# Designing a minibinder against a P-II family nitrogen regulator

The target is a P-II family nitrogen regulator from the FCB group of bacteria.

Target sequence: MERDNSAGKSLEPPLKMVMIIANEGLMDFITEAFRVLGIRGYTRIDNVKGEGSIMGEPHLGTHIWPGINLMFIVVANATTARALLDEVRKIDQKEGEPGIRAFLFNVEAIA

Starting binder: SIEERYPDYPKWPINQAKQRAKREVAEKGRGIDIDEVLREDPEFQREAEKYPGLRELARVQIRRELQ

Here is the predicted structure of the unmutated complex.
């Protein structure tokens, strides 16, 4: 049973998490997307290194992105989270040569 | 402004070089050689072959960033 009538209230936001992994050269585009969308709370992890599989190109073989990457974690409602994915797609289309990917996760609960 | 001379250049190569320059300043203090930073960045060098003037734009923008 998916309903708990004792809670009666709206479900507790935020309900989505967006993880962005990108070349550090794309930082300003990402933070501008945050500003445009009114996203004020995010976590940034600097100096992220990894091999190319995390960038979502398995059929192109493996290669290492030579730059240093950033990771951003944003927790937001579903509407904002999907708008952020759209902004990441725009960045990817325009400046995506060094690599950018975003992943959308459901957030079951927050504390 | 110099940016008006190069309105359609990709921004990511200079932005990446800026981050490298900032790390060098943090490690070594003032007086880093911007041209050396650019020479040692193979992705920047590759893009500079495609976009004449990218080095000039980078020098100006990185110098501004480090002030």
């Amino acid at each position: 049973m998916e309903r708990d009538n004792s809670a009666g209230k709206s479900l507790e936001p935020p309900l989505k998490m967006v993880m962005i992994i990108a070349n550090e050269g794309l930082m300003d585009f990402i933070t501008e997307a945050f500003r445009v969308l009114g996203i004020r709370g995010y976590t940034r992890i600097d100096n992220v290194k990894g091999e190319g599989s995390i960038m979502g190109e398995p059929h192109l073989g493996t290669h290492i992105w030579p730059g240093i990457n950033l990771m951003f974690i944003v927790v937001a409602n579903a509407t904002t989270a999907r708008a952020l994915l759209d902004e990441v797609r725009k960045i990817d289309q325009k400046e995506g040569e060094p690599g950018i990917r975003a992943f959308l996760f459901n957030v079951e609960a927050i504390a | 402004s110099i940016e008006e001379r190069y309105p359609d250049y990709p921004k990511w190569p200079i932005n990446q070089a800026k981050q490298r320059a900032k790390r060098e300043v943090a490690e070594k203090g003032r007086g880093i050689d911007i041209d050396e930073v650019l020479r040692e960045d193979p992705e920047f060098q590759r893009e500079a072959e495609k976009y004449p003037g990218l080095r000039e734009l980078a020098r100006v923008q990185i110098r501004r960033e480090l002030q």

All structures and outcomes here are computed, not measured, and each effect comes from comparing predicted interfaces.

## The binder's helix 1 and surrounding positions

Round 1 changes the binder with Lys11Met and Gln19Val in helix 1 and Glu47Asn in helix 3. The starting design, which is the running best, has no reliable placement on the target, so the old residues have no known partners. Upon these changes, the complex is predicted to form less readily. The variant is also unplaced, leaving no contacts to explain the loss.

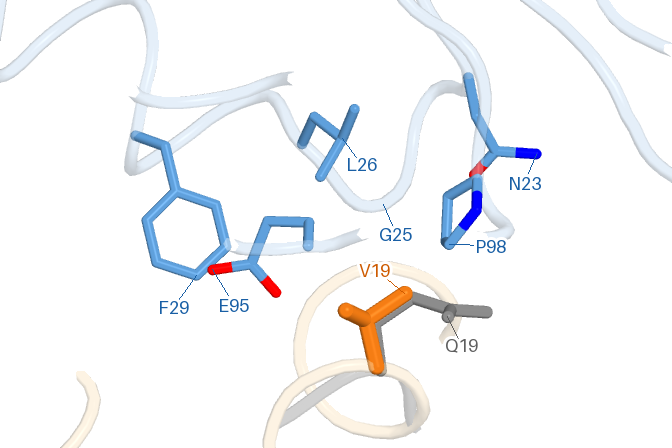
Gln19Val near target Gly25, Leu26 and Phe29, with the old binder overlaid on the new pose; the old side chain is gray, the new one orange and the target blue. Only one of the repeated predictions is pictured each time, with dashes for its possible hydrogen bonds; the description keeps to bonds found in a majority of the models.

Round 2 pairs Pro10Arg, in the loop before helix 1, with Gln19Asn. Neither old residue has an assigned contact. The variant shows a predicted loss in affinity relative to the running best. Replacing proline loosens the backbone and asparagine suits helices poorly, though without a credible pose either cause is conjecture.

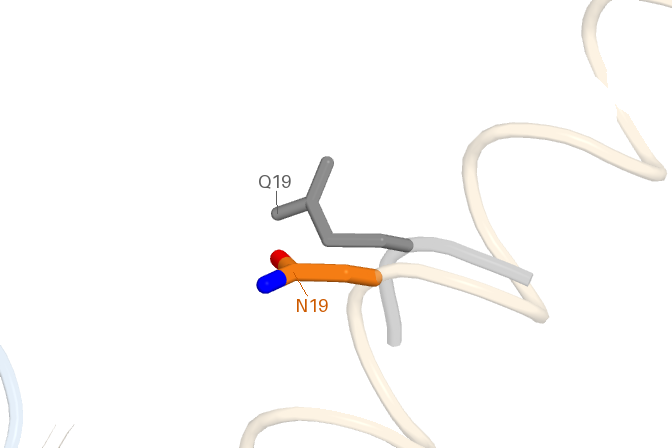
Gln19Asn, with the old binder overlaid on the new pose and no target residue near enough to draw.

Round 3 tries Pro10Val and Asn15Leu, at loop and helix 1 positions with no known partners. Against the target, they make for a worse binder in the model. The added hydrophobic surface finds no dependable docking site.

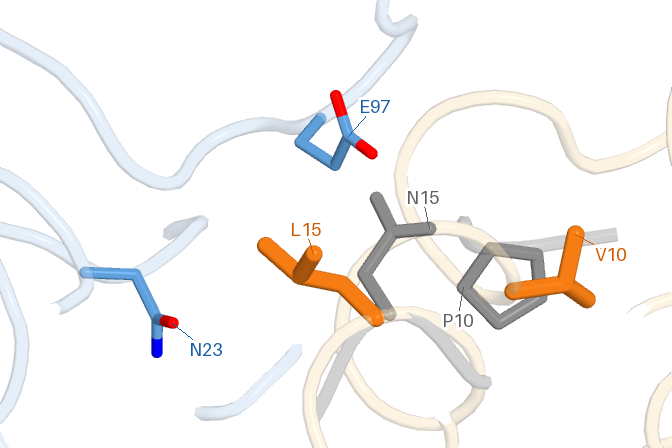
Asn15Leu and Pro10Val with target Asn23 and Glu97, the old binder overlaid on the new pose.

Round 4 makes Asn15Asp and Arg20Tyr in helix 1, where the old contacts are again unknown. The pair is expected to lower affinity. The pose stays uncertain, but both changes make the binder more negative, which may suit this acidic target poorly.

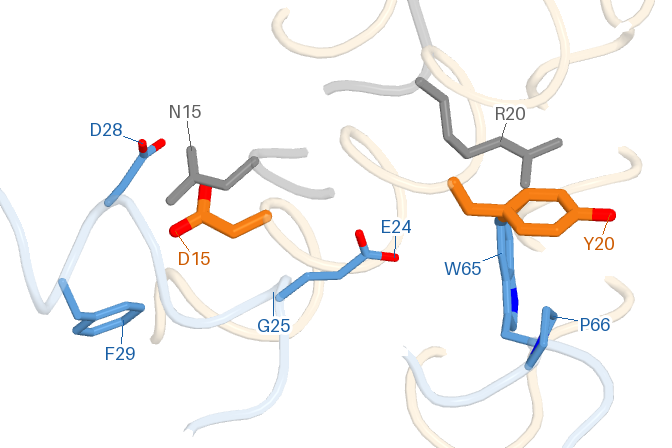
Asn15Asp and Arg20Tyr with target Glu24, Asp28, Phe29 and Trp65.

Round 5 replaces two lysines of unknown role through Lys11Val in helix 1 and Lys50Glu in helix 3. Per the model, this probably lowers affinity. No trustworthy pose emerges, and the loss cannot be assigned to either change.

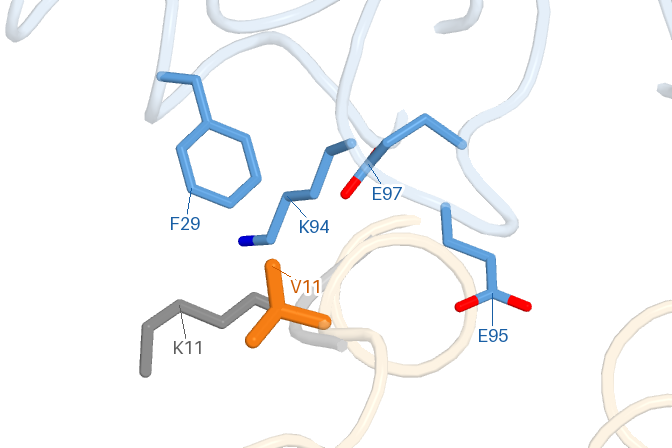
Lys11Val with target Phe29, Lys94, Glu95 and Glu97.

Round 6 combines Trp12Tyr, Gln19Glu and Arg20Asp, all at helix 1 positions without established contacts. The complex is predicted to form less readily. The smaller ring or the added negative charge could be responsible, but the binder remains unplaced.

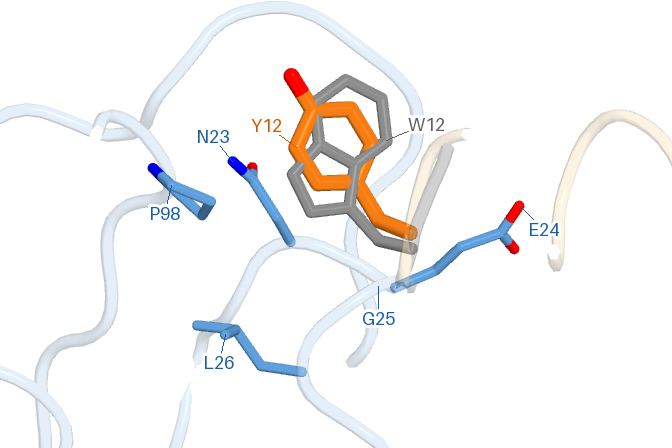
Trp12Tyr with target Asn23, Leu26 and Pro98, the old binder overlaid on the new pose.

Round 7 introduces Gln19Arg in helix 1, Glu47Phe in helix 3 and Ala58Val in helix 4, none with a known partner beforehand. The binder shows a computed loss in affinity. Its position is still unresolved, so making it more positive is evidently not enough. The starting design remains the running best.

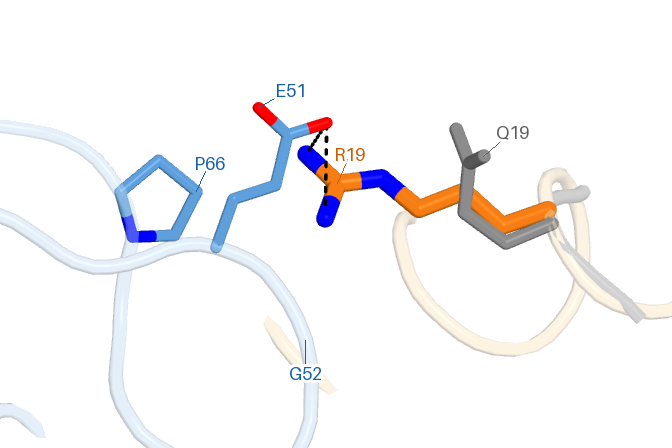
Gln19Arg with target Glu51, Gly52 and Pro66, the old binder overlaid on the new pose.

## The binder's helices 1 and 3

Round 8 brings Gln16Leu in helix 1 and Glu43Lys in helix 3, where the old residues have no defined contacts. Together they make for a better predicted binder, which becomes the running best. The model now places it with confidence: Leu16 rests against target Glu24 and Gly25, and Lys43 lies against target Trp65. Leucine plausibly covers the surface that glycine leaves exposed, while lysine offers a long nonpolar stem and a charge suited to an acidic neighbourhood. Their contributions cannot be separated.

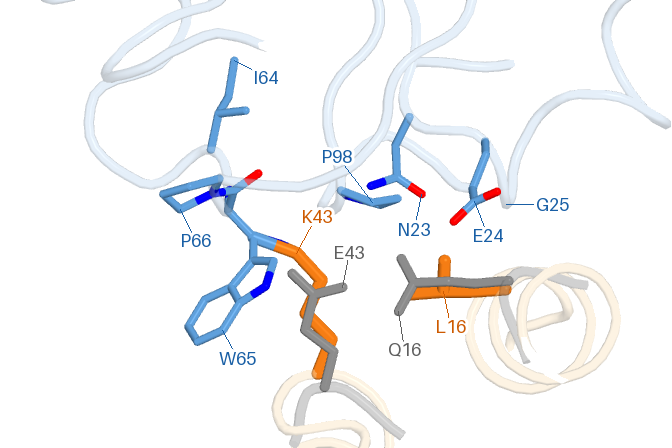
Gln16Leu and Glu43Lys with target Glu24, Gly25 and Trp65.

Round 9 adds Asp41Ile in the loop before helix 3 and Glu47Leu within that helix. Asp41 has no consistent contact, while Glu47 sits close to the like charge of target Glu97. The changes are expected to raise affinity greatly, and both are carried forward. Neither new residue touches the target consistently. However, binder Lys43 now lies against target Glu97 and forms a salt bridge with it, while binder Lys11 leaves target Phe29. Relief of charge repulsion is a likely reason, although Ile41 may also contribute.

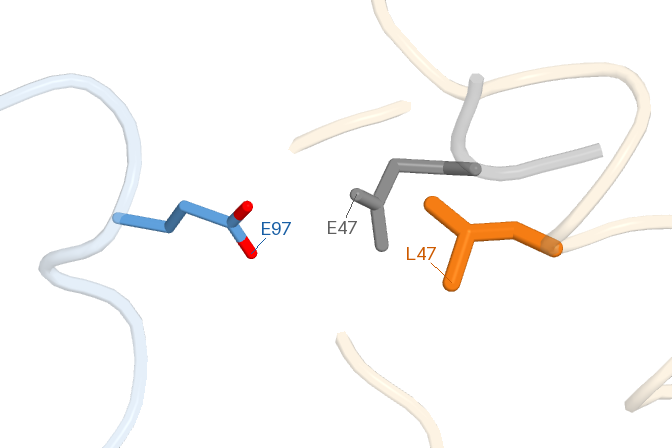
Glu47Leu with target Glu97.

## Around target Glu95, Trp65 and Glu24

Round 10 tests Lys11Val, Tyr51Leu and Gln61Arg. The backbone of Lys11 hydrogen-bonds to target Glu95, whereas Tyr51 in a loop and Gln61 in helix 4 have no lasting contact. Per the model, the set probably lowers affinity sharply. The binder loses its defined placement. Valine can make the same backbone bond, so the contacts alone do not explain this.

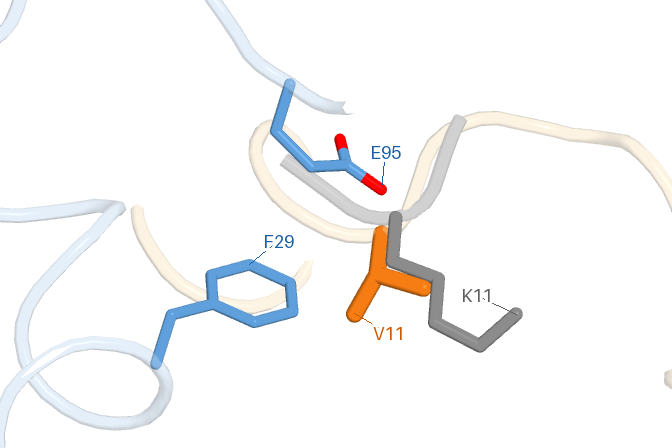
Lys11Val with target Phe29 and Glu95.

Round 11 makes only Lys11Val and Tyr51Leu, again changing the residue bonded to target Glu95 and the noncontacting loop tyrosine. The complex is predicted to form far less readily. The pose is lost again, so Gln61Arg is not needed for the damage. Tyr51 might support the binder's own fold, but this pair does not isolate it.

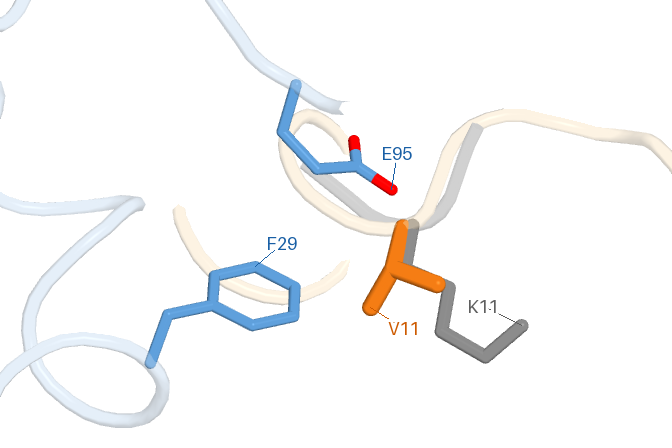
Lys11Val beside target Phe29 and Glu95.

Round 12 applies Pro10His, Asn15Leu and Pro42His. Pro10 grazes target Glu95, Asn15 brushes target Gly25 and Phe29, and Pro42 in helix 3 sits against target Trp65. The variant shows a large predicted loss in affinity. It cannot be placed reliably. The prolines may hold the approaches to their helices in shape, or leucine may fit poorly at position 15.

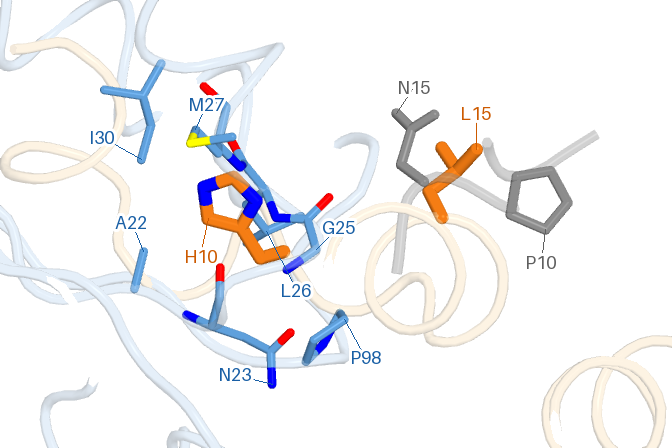
Asn15Leu and Pro10His with target Asn23, Gly25, Leu26 and Pro98, the variant overlaid on the earlier design's pose.

Round 13 makes Lys11Tyr and Arg23Tyr in helix 1. Lys11 has its backbone bond to target Glu95, and Arg23 forms a salt bridge with target Glu24 while leaning on target Ile68. These changes make for a far worse binder in the model. The pose shifts: Tyr11 meets target Phe29, Tyr23 only skims target Asn47, and binder Asn15 settles on target Gly25. Positions 11 and 12 both lose their backbone bonds to target Glu95. The new contacts apparently cannot replace those bonds and the salt bridge.

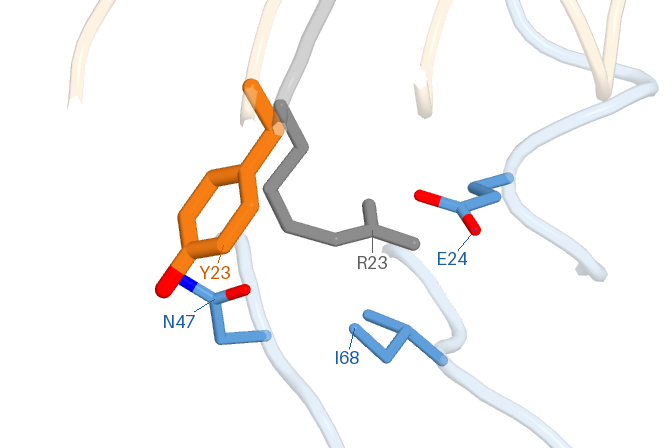
Arg23Tyr with target Glu24, Asn47 and Ile68.

Round 14 combines Trp12Phe and Lys43Glu. Trp12 contacts target Trp65, Glu95, Glu97 and Pro98 and bonds to Glu95 through its backbone, while Lys43 pairs with target Glu97. The changes are expected to lower affinity greatly. Phe12 keeps target Pro98 but otherwise moves to Asn23, Gly25 and Leu26, and Glu43 has no stable partner. Binder Gln19 gains target Met27, but the backbone bonds to target Glu95 disappear. The smaller ring probably seats helix 1 differently, and glutamate would repel the acid that lysine attracted.

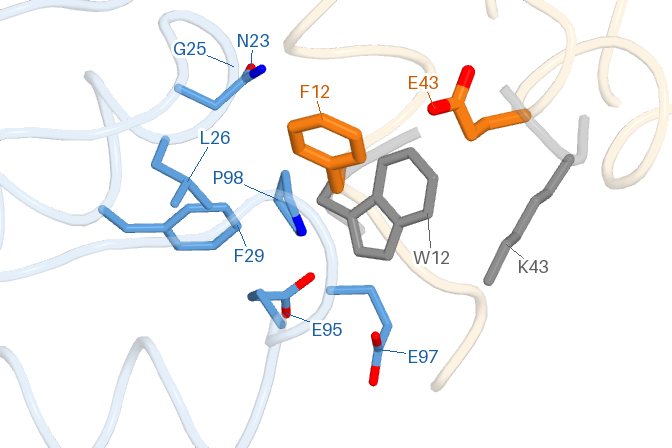
Trp12Phe and Lys43Glu with target Leu26, Glu95, Glu97 and Pro98.

Round 15 tries Gln19Arg, Leu38Val and Pro42Ile. Gln19 lies against target Glu24, Leu38 in helix 2 has no regular contact, and Pro42 meets target Trp65. Per the model, affinity probably falls steeply. No dependable pose remains. Arginine might seem a match for the nearby acids, but its bulk, altered packing inside the binder or loss of the proline could outweigh that.

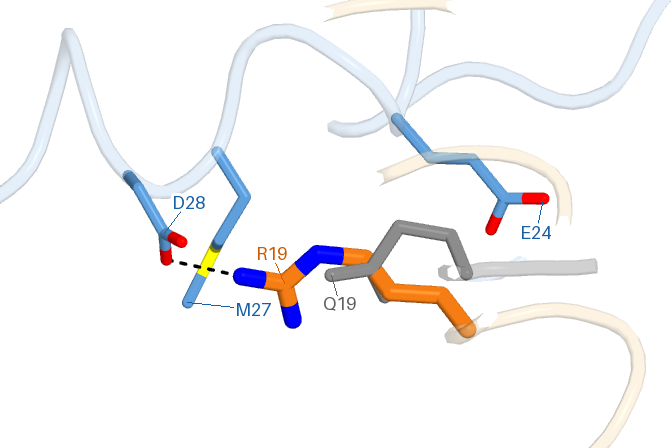
Gln19Arg with target Glu24, Met27 and Asp28.

Round 16 makes Lys11Asn and Gln19Asn, at residues touching target Glu95 and Glu24 respectively. The complex is predicted to form far less readily. Its geometry becomes uncertain, perhaps because two asparagines weaken helix 1 or reach less far across the interface. The round 9 design is still the running best.

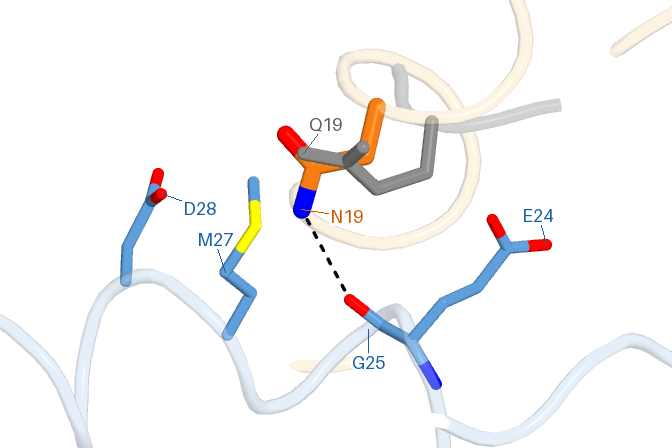
Gln19Asn with target Glu24, Gly25, Met27 and Asp28.

## The binder's loop into helix 1

Round 17 combines Tyr9Lys, Lys11Val and Gln61Arg. Tyr9, in the loop, lightly touches target Glu95, the Lys11 backbone bonds to that residue, and Gln61 has no persistent contact. The binder shows a predicted gain in affinity and becomes the running best.

Val11 keeps the backbone bond and nestles against target Phe29. Lys9 brushes target Lys94 and Glu95, while Arg61 finds no steady partner. Elsewhere, the binder's Pro7 gains a backbone hydrogen bond with target Lys94, its Trp12 reaches target Leu26, and its Lys18 forms a salt bridge with target Asp28. Binder Lys43 loses its packing against target Glu97 but keeps the salt bridge.

Helix 1 thus appears better seated. Since Lys11Val also occurs in losing variants, its value probably depends on context: compared with round 10, this design keeps Tyr51 and adds Lys9, and either could make the difference.

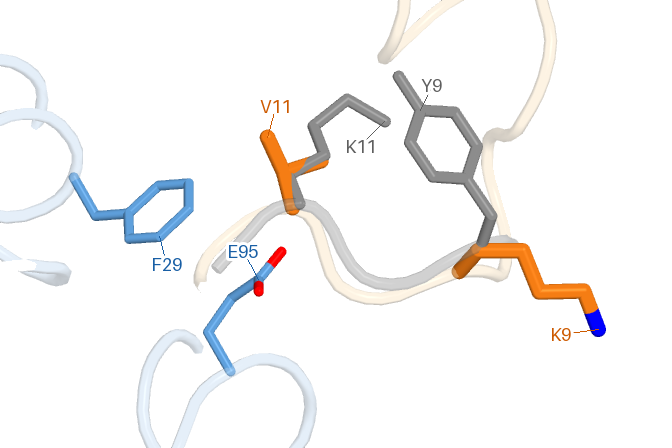
Lys11Val and Tyr9Lys with target Phe29 and Glu95.

Round 18 tests Pro7Val, Val11Ile and Arg23Leu. Pro7 has the backbone bond with target Lys94, Val11 engages target Phe29 and Glu95, and Arg23 engages target Glu24 and Ile68. The changes make for a far worse predicted binder. The model can no longer settle on a pose. Leucine cannot form the salt bridge, as tyrosine could not in round 13, though a looser loop or crowding at position 11 may also matter.

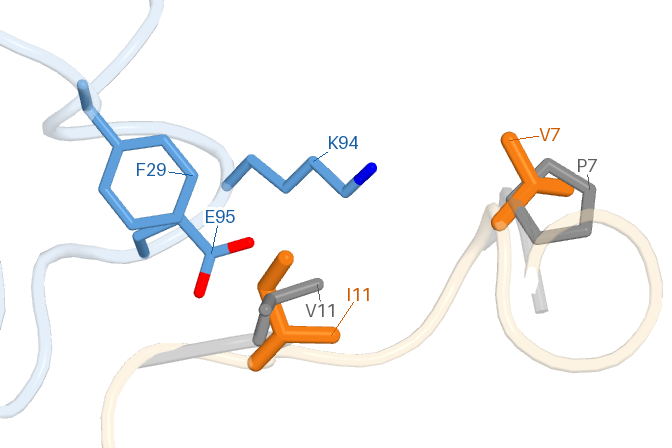
Val11Ile and Pro7Val with target Phe29, Lys94 and Glu95.

## What this target wants from a binder

The overall best is the round 17 design, carrying Tyr9Lys, Lys11Val, Gln16Leu, Asp41Ile, Glu43Lys, Glu47Leu and Gln61Arg. It is predicted to bind far better than the start, through a confidently modelled interface.

Final binder: SIEERYPDKPVWPINLAKQRAKREVAEKGRGIDIDEVLREIPKFQRLAEKYPGLRELARVRIRRELQ

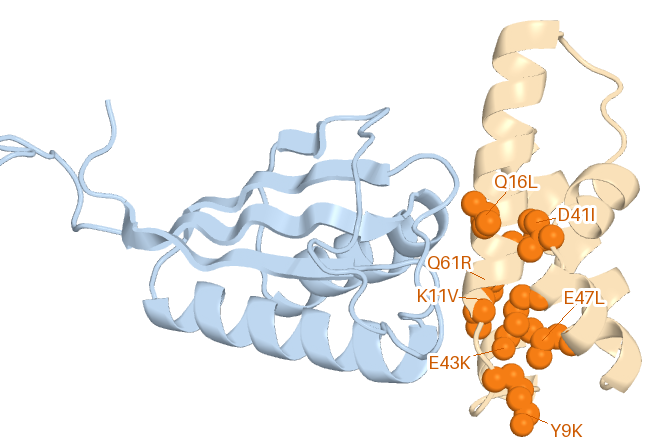
The final complex, with the target pale blue, the binder pale orange and side chains that differ from the start as orange spheres.

The predictions favor a binder whose helix 1 lays nonpolar side chains on the target. These are a compact valine at position 11 against target Phe29, a large tryptophan at 12 against target Leu26, Glu95, Glu97 and Pro98, and leucine at 16 over target Glu24 and Gly25. Binder Gln19 adds a long, neutral side chain against target Glu24 and Met27. Backbone hydrogen bonds join binder Pro7 to target Lys94, and binder positions 11 and 12 to target Glu95.

Around this patch, the predictions favor positive charges matched to particular acids: binder Lys18 with target Asp28, binder Arg23 with target Glu24, and binder Lys43 with target Glu97. They disfavor acids at binder positions 43 and 47, near target Glu97. Variants that shrink the binder's Trp12 or replace its Gln19, Arg23, Tyr51 or prolines 7, 10 and 42 also fare worse in the model. Because every round combines changes, these preferences are inferences rather than isolated effects.